Nanobody design against carbon monoxide dehydrogenase subunit G

A binder gains from burying nonpolar surface, but it pays for each polar group that it strips of water and leaves unpaired. This site on bacterial carbon monoxide dehydrogenase subunit G posed both problems, with valines, alanines and prolines lying among charged side chains and exposed backbone. All structures and binding outcomes here are predictions from modelled interfaces, not measurements.

Target sequence: MDMTGTQRIEAPREVVWAALNDPDVLRQCIPGCESMERIGDNGFSAKAVLKIGPVKASFTGQVTLSDIDPPNGYTISGEGNGGVAGMAKGGATVKLTEESEGVTLLTYDVKSQISGKIAQLGSRLIDATAKKLAGEFFESFSKVVAPPAEGEEMPEAKKKWWQFGKK

Starting nanobody: DVQLVESGGGVVQPGGSLRLSCVASGYSISGNTVGWYRQAPGKEREKVAHIIGSDILHYADSAKGRFTISRDESKNTVYLQMNSLRPEDTAAYYCRAINLQENADYWGQGTLVTVSS

Structure prediction before any mutation:
């Protein structure tokens, strides 16, 4: 599975960099994440529950950071074990550049190998799921790091309305 | 039920200081994004300062060097210390908390700050 992308984040590079290395931010933004802990200076351990098509898997894993160049980027490598659902192994490169004052452009390049039940679902579903998960991560990340001043995306009144309408 | 209650606003002279407090209930500020926003009459609401995740601080340019955001997790309270106040700081100040789990945004009712000679 290969995936590349670019995200525009309305915060200074130093703020984005700090947030990318903050276990509390990562735990909140990674879909299905149940725990995120720093391991030493250059790593993280995490647990997450994901649904990929009909397959629901609990992943545990560790990642190591290398080529660390604050606030410009790093390389991530590691693996996740989903038990009978399968395994994921690979890495990513992450680069941060200043698009304009107070605005960061994040570029990423992910390469991973997927095995087990999940791999049997086929590359189309795996690629679509990876794109969806990345989209959800960056939507949450932008909300955490650079929330819109008006709160247009999540008004308080709509929370009450949708709960009422779920009958 | 999430509730944010601001206090500490008032009338001060230019150059003065105020400390705003925001007490949260039904929501833990620990490890989450919380912050202060303001809206002056006839203007759009704007960010003043917020705390992201563990202790990442981000200030608007208008606040840098004069305002300090902090939190006391044991009291579940966010503070904004405002020094060297100017007439253009006159606004309603609102506390905000982000709840990603519910995909929700919480705002307080605001506290008024007036800076005039």
């Amino acid at each position: 599975m290969d995936m590349t992308g670019t995200q525009r984040i309305e915060a200074p590079r130093e703020v984005v960099w700090a947030a990318l290395n903050d276990p509390d931010v990562l735990r909140q933004c990674i879909p299905g994440c149940e725990s995120m802990e720093r391991i030493g200076d250059n790593g993280f351990s995490a647990k997450a529950v994901l649904k990929i098509g009909p397959v629901k898997a609990s992943f545990t894993g560790q990642v190591t950071l290398s080529d660390i160049d604050p606030p410009n980027g790093y390389t991530i490598s590691g693996e996740g074990n989903g038990g009978v659902a399968g395994m994921a192994k690979g890495g990513a490169t992450v680069k941060l550049t200043e698009e304009s004052e107070g605005v960061t452009l994040l570029t990423y390049d992910v390469k991973s190998q997927i095995s087990g039940k999940i791999a049997q679902l086929g590359s189309r579903l795996i690629d679509a799921t990876a794109k969806k998960l990345a989209g959800e991560f960056f939507e949450s990340f932008s909300k955490v790091v650079a929330p819109p001043a008006e709160g247009e995306e999540m008004p308080e009144a709509k929370k009450k309305w949708w709960q009422f309408g779920k009958k | 039920d999430v509730q944010l209650v601001e206090s500490g606003g008032g009338v001060v002279q230019p150059g003065g200081s105020l400390r705003l407090s925001c007490v949260a209930s039904g929501y833990s500020i620990s490890g989450n994004t919380v912050g202060w926003y303001r809206q002056a009459p006839g203007k759009e609401r704007e960010k003043v300062a917020h705390i992201i995740g563990s202790d990442i601080l981000h200030y608007a340019d208008s606040a840098k060097g004069r305002f300090t955001i902090s939190r006391d997790e044991s009291k579940n309270t966010v503070y904004l210390q405002m020094n060297s106040l100017r007439p253009e700081d006159t606004a309603a100040y609102y506390c905000r908390a982000i709840n990603l789990q519910e995909n929700a945004d919480y705002w307080g009712q605001g506290t008024l700050v007036t800076v005039s000679s």

Numbering is sequential along each chain and follows no antibody scheme. The nanobody's CDR2 loop lay along the target's helical Val15, Ala18 and Ala19 and reached Asp22 and Asp24. CDR1 and CDR3 met the target's Gln28 and the helix bearing Val144, while CDR3 and the framework covered the loop around Pro147. Every edit was made to the nanobody, and each variant was built on and compared with the running best.

Step 1. N32V replaced a CDR1 asparagine that only grazed the target's Gln28. The variant was predicted to bind better and became the running best. Valine touched Gln28 just as lightly, but the nanobody settled differently. Its Lys47 gained hydrogen bonds to the target's backbone at Ala146 and Pro147, its Gln101 bonded to the target's Cys33 backbone, and its Glu44 no longer sat near the target's like-charged Glu150. The benefit was probably indirect, perhaps through loop shape.

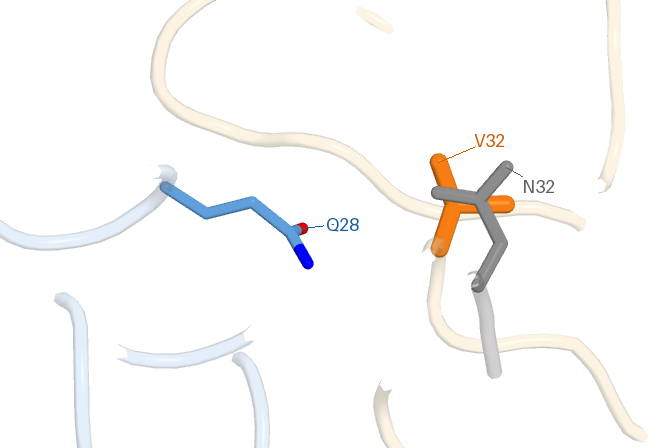
N32V beside the target's Gln28, with the old side chain gray, the new one orange and target residues blue. Here and below, any dashes link polar atoms that lie close in one sampled model; the discussion ignores those that don't recur across predictions.

Step 2. G31H/T33D/N99Y changed Gly31, whose backbone bonded to the target's Gln28, Thr33, which bonded to the target's Val144 backbone, and Asn99, which rested against Gln28. The combination was predicted to destabilize the complex greatly. The nanobody moved, and none of the new residues held a lasting contact. A charged aspartate cannot donate a hydrogen bond as threonine does, though its share of the loss was not isolated.

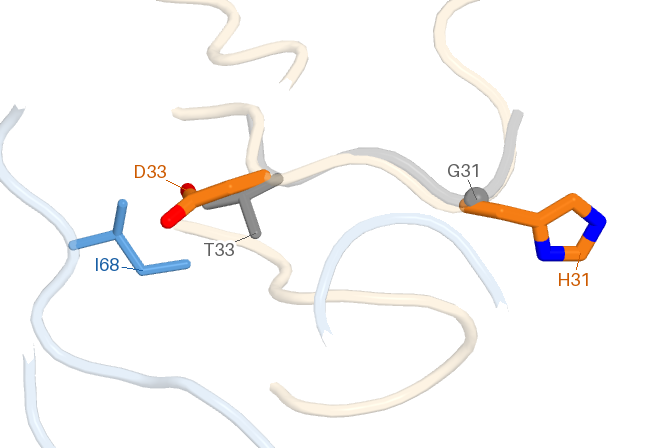
G31H/T33D with the target's Ile68, the earlier binder superimposed on the variant's pose.

Step 3. I98F enlarged a CDR3 residue lying against the target's Pro147. Predicted binding was much worse. Phenylalanine touched the target's Lys143 as well as Pro147, and the framework reached the target's Met154, but the nanobody's Lys47 lost its bonds to the target's backbone. The rigid ring may have disturbed the seating of that loop.

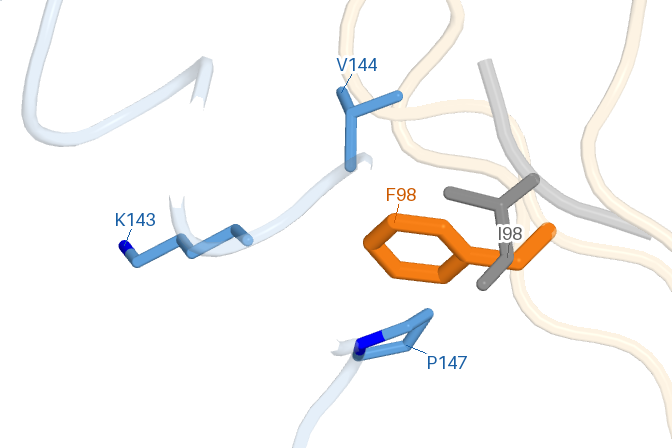
I98F near the target's Lys143, Val144 and Pro147.

Step 4. V32Q/Q101Y/E102W altered Val32, at the edge of the target's Gln28, Gln101, which met Gln28 and the target's Cys33 backbone, and Glu102, which had no regular partner. The variant was predicted to bind far worse. No reliable placement emerged, so contacts could not explain the loss.

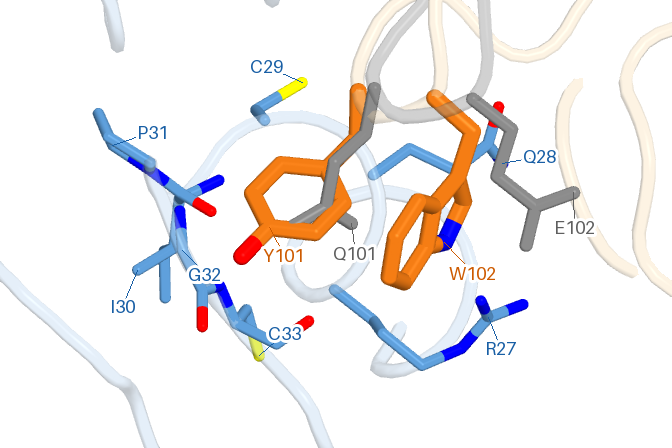
Q101Y/E102W laid onto the earlier design's pose, beside target residues Arg27 to Cys33.

Step 5. I56Y put an aromatic ring where CDR2 covered the target's Ala18, Ala19 and Asp22. A large destabilization of the complex was predicted. Tyrosine met Val15 and Ala18 instead, the binder was displaced, and its Thr33 lost the bond to the target's Val144. Alanines offer a low surface, which isoleucine probably fitted more closely than a long ring could.

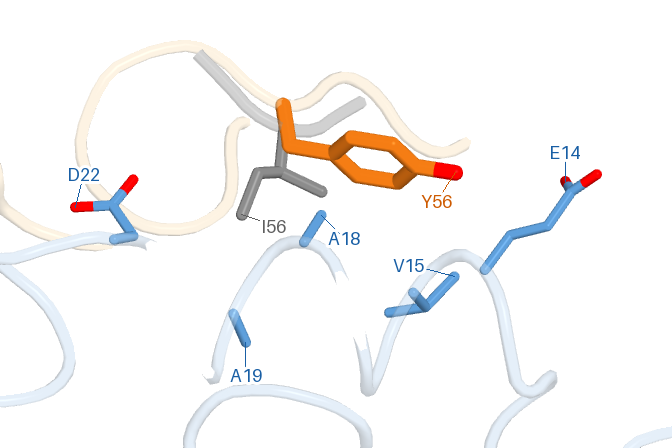
I56Y near the target's Val15, Ala18, Ala19 and Asp22.

Step 6. I52N/D55I/R96N replaced Ile52, against the target's Val145, Asp55, which brushed the target's Asp22, and Arg96, bonded to the target's Pro148 backbone. Together they were predicted to weaken binding severely, and the model gave no trustworthy arrangement. Removing both a nonpolar contact and a long hydrogen-bond donor was plausibly costly, but neither was tested alone.

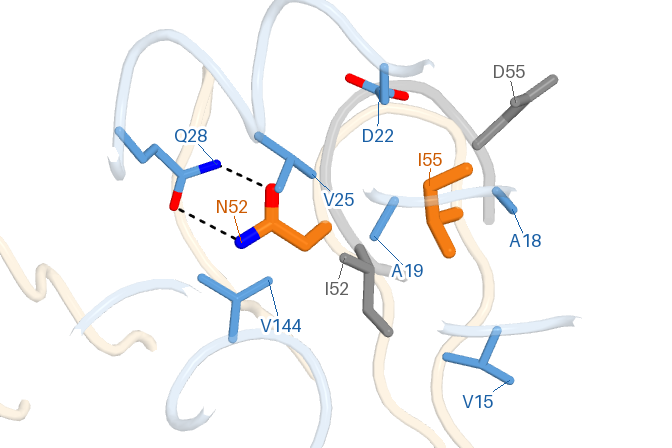
I52N/D55I with target residues including Ala18, Asp22, Val25 and Val144.

Step 7. H58Y changed a CDR2 histidine that spanned the target's Ala11, Pro12 and Val15. The variant was predicted to bind worse. Tyrosine kept only Pro12, suggesting that its larger ring could not lie across the same patch.

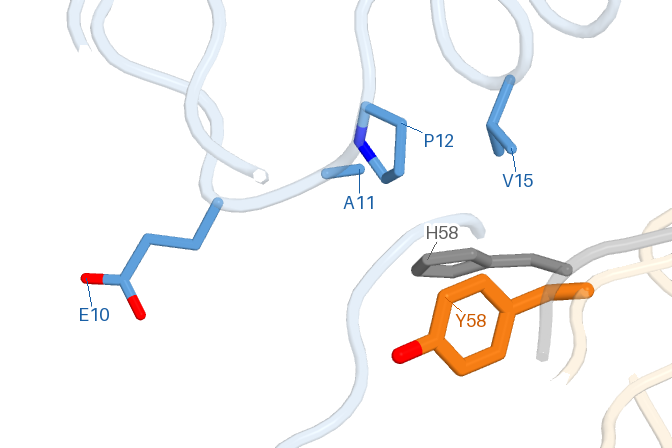
H58Y beside the target's Ala11, Pro12 and Val15.

Step 8. T33Y/S54D/L100F replaced Thr33, bonded to the target's Val144, Ser54, bonded to the target's Asp22 and Asp24, and Leu100, seated against the target's Ser140, Lys143 and Val144. The complex was predicted to be far less stable. The nanobody bound in another way altogether, with both new rings near the target's Leu121 and its own Asp54 unpartnered. Charge repulsion at the target's aspartates could have contributed, as could the added bulk.

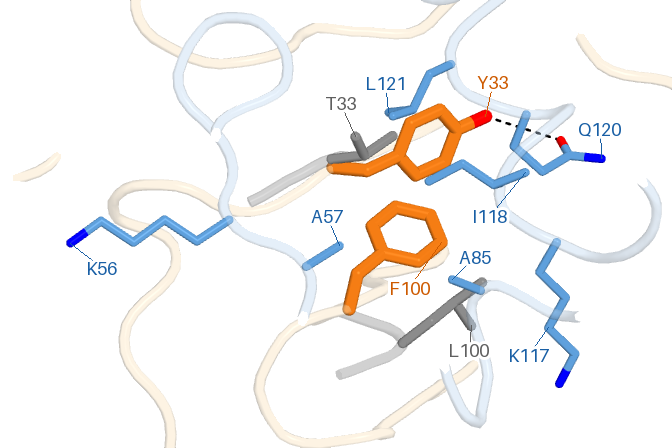
T33Y/L100F near the target's Ile118, Gln120 and Leu121, the earlier binder superimposed on the variant's pose.

Step 9. H58D put a short, charged side chain in place of the histidine over the target's Ala11, Pro12 and Val15. This was predicted to destabilize the complex. Aspartate retained only Val15, and the nanobody's Lys47 lost its bonds to the target's backbone. Like tyrosine, it apparently could not span the patch, and a nonpolar surface offers little to a carboxylate.

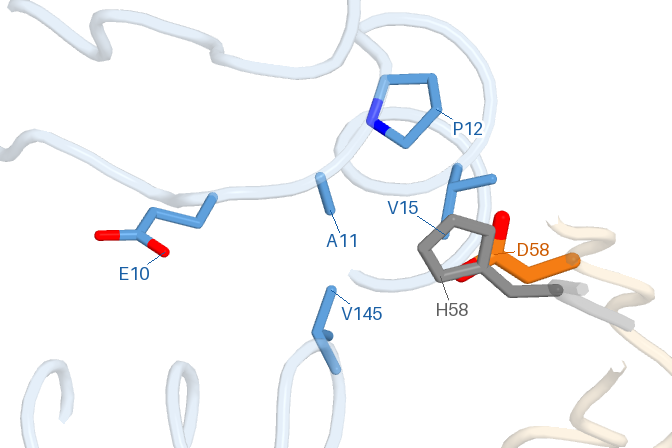
H58D near the target's Ala11, Pro12 and Val15.

Step 10. H58F set a purely nonpolar ring over the same target residues. Worse binding was predicted. Phenylalanine touched only Pro12, and new CDR3 contacts with the target's Arg27 and Gln28 did not compensate. Since neither tyrosine, aspartate nor phenylalanine bridged Pro12 and Val15, histidine's particular size and shape seemed to matter.

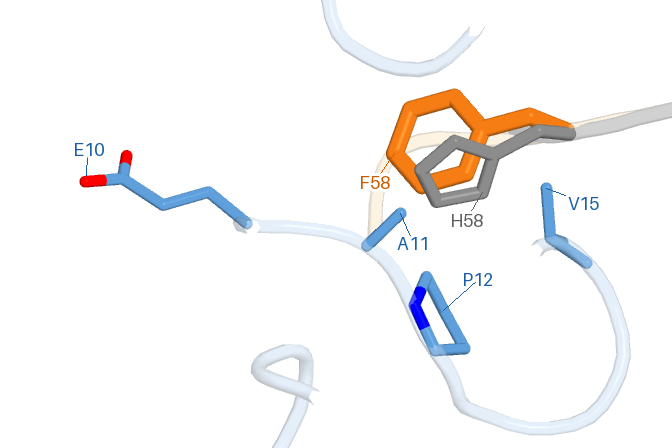
H58F beside the target's Ala11, Pro12 and Val15.

Step 11. T33N exchanged the CDR1 threonine bonded to the target's Val144 backbone for another small polar residue. The variant was predicted to bind worse. Asparagine merely skimmed the target's Gln28 and Val144, and that bond disappeared, as did those from the nanobody's Lys47. Polarity was evidently not enough, probably because the donor had to sit where threonine held its hydroxyl.

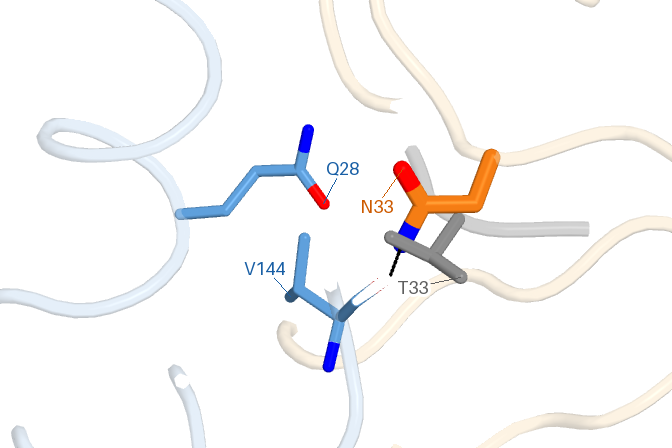
T33N near the target's Gln28 and Val144.

Step 12. G31K/I56M/H58F changed Gly31, bonded to the target's Gln28, along with the CDR2 residues covering the target's Ala11 to Asp22 stretch. Predicted binding fell steeply, and no dependable structure of the complex was found. H58F had been unfavorable alone, but the remaining loss could not be apportioned.

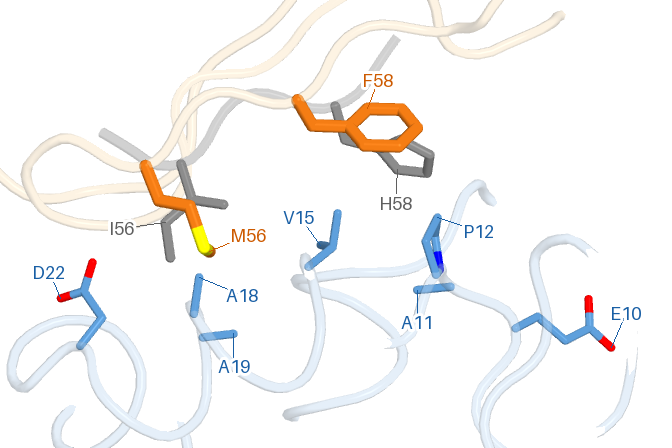
I56M/H58F with the target's Pro12, Val15, Ala18, Ala19 and Asp22.

Step 13. V32I/N99R/L100Y enlarged Val32 and Asn99, both by the target's Gln28, and Leu100, against the target's Ser140, Lys143 and Val144. The set was predicted to destabilize the complex strongly. Isoleucine still only grazed Gln28, arginine found no stable partner, and tyrosine lost Lys143. The extra bulk seemed to buy no useful contact, though no single edit could be blamed.

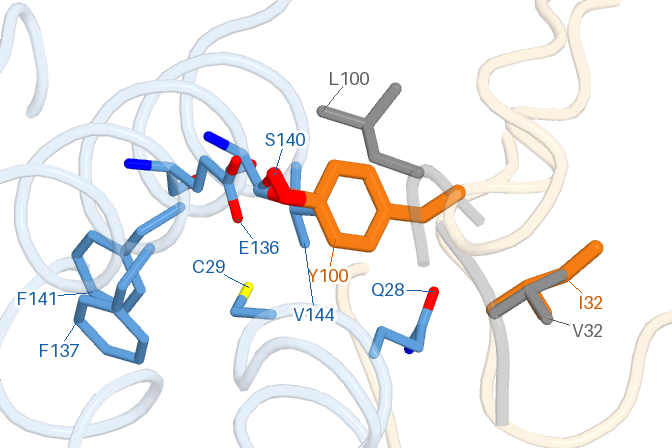
V32I/L100Y near the target's Gln28, Ser140 and Val144.

Step 14. I56V removed one carbon from the residue covering the target's Ala18, Ala19 and Asp22. The variant was predicted to bind worse. Valine no longer reached Ala19, the nanobody slid, and its Thr33 and Lys47 lost their bonds to the target's backbone. Tyrosine had also lost Ala19, so this position appeared to need a close match in size.

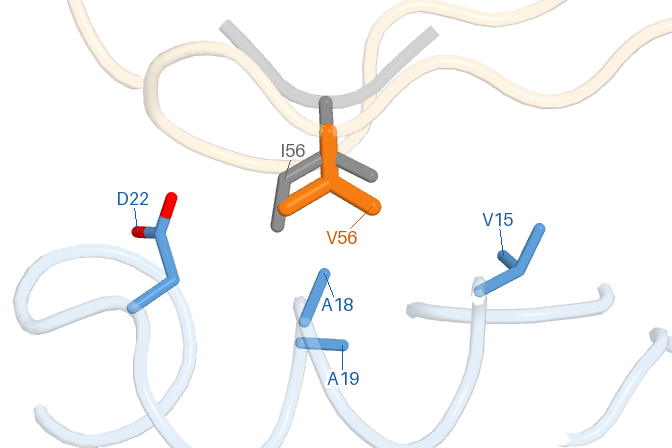
I56V near the target's Ala18, Ala19 and Asp22.

Step 15. T33I/G53P/D55N replaced Thr33, bonded to the target's Val144, and Gly53 and Asp55, both lightly touching the target around Asp22. Much worse binding was predicted. Isoleucine lay against Val144 without a hydrogen bond, proline met the target's Val25, and asparagine made no persistent contact. The nanobody moved, and its Ser54 lost the backbone bond to Asp22. The missing hydroxyl and a stiffened CDR2 turn were both possible causes.

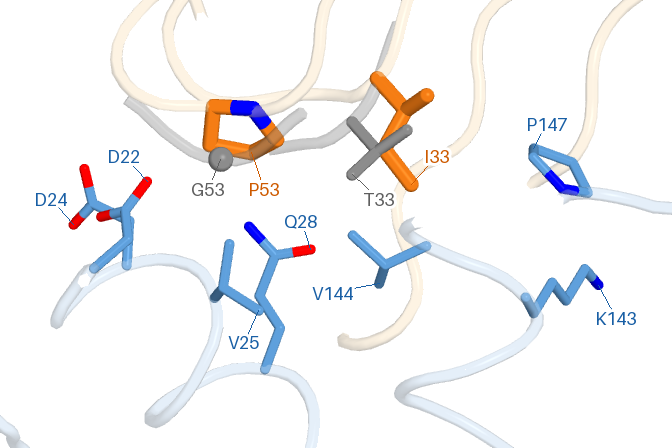
T33I/G53P near the target's Asp22, Val25 and Val144.

Step 16. L100V/Q101I/D105S changed Leu100, against the target's Ser140, Lys143 and Val144, Gln101, which met the target's Gln28 and Cys33, and Asp105, by then without a consistent partner. The combination was predicted to stabilize the complex and became the running best. Valine kept leucine's contacts and added Gln28, while isoleucine gave up the Cys33 bond. In a slightly altered orientation, the nanobody's Ser105 hydrogen-bonded to the target's Glu152, its Arg96 formed a salt bridge there, and its Arg45 and Tyr94 met the target's Met154. Removing a negative charge may have let Glu152 approach, but the edits were not separated.

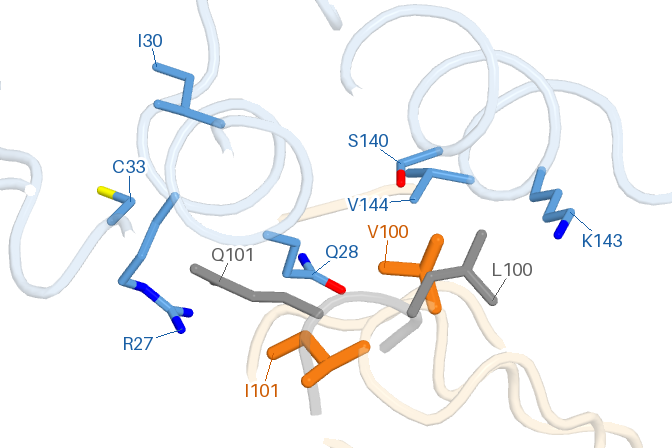
L100V/Q101I near the target's Gln28, Ser140, Lys143 and Val144.

The best design overall carried N32V/L100V/Q101I/D105S. It was predicted to bind better than the start, with a confidently modelled interface whose framework also reached the target's Lys158, Trp161 and Trp162.

Final nanobody: DVQLVESGGGVVQPGGSLRLSCVASGYSISGVTVGWYRQAPGKEREKVAHIIGSDILHYADSAKGRFTISRDESKNTVYLQMNSLRPEDTAAYYCRAINVIENASYWGQGTLVTVSS

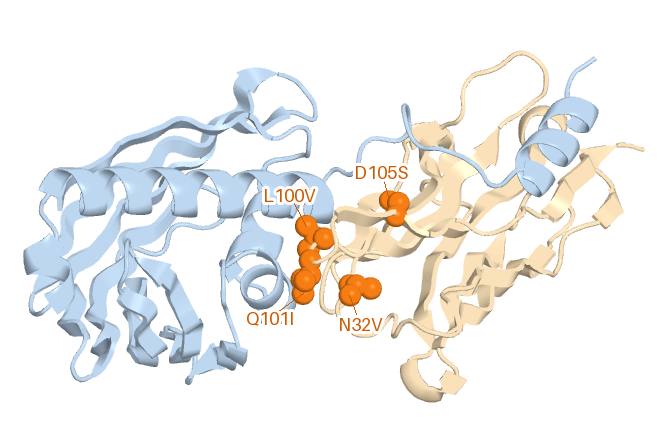
The whole final complex, with the target pale blue, the binder pale orange and side chains that differ from the start as orange spheres.

The predictions favored side chains closely fitted to this target's surface. Single edits supported the nanobody's His58 across the target's Pro12 and Val15, Ile56 over Ala18 and Ala19, Ile98 against Pro147, and Thr33 bonded to the Val144 backbone. They also favored valine over asparagine at nanobody position 32, apparently for indirect reasons.

Combined edits gave less certain support for the nanobody's Gly31 by the target's Gln28, a nonpolar Ile52 against Val145, a Ser54 hydroxyl for Asp22 and Asp24, and a compact aliphatic residue at position 100 against Val144. The target's Glu152 was well served by the nanobody's positive Arg96 and neutral Ser105. The predictions argued against larger aromatic rings at nanobody positions 56, 58 and 98, against shortening Ile56 or losing the Thr33 hydroxyl, and more tentatively against negative charge facing the target's acidic residues.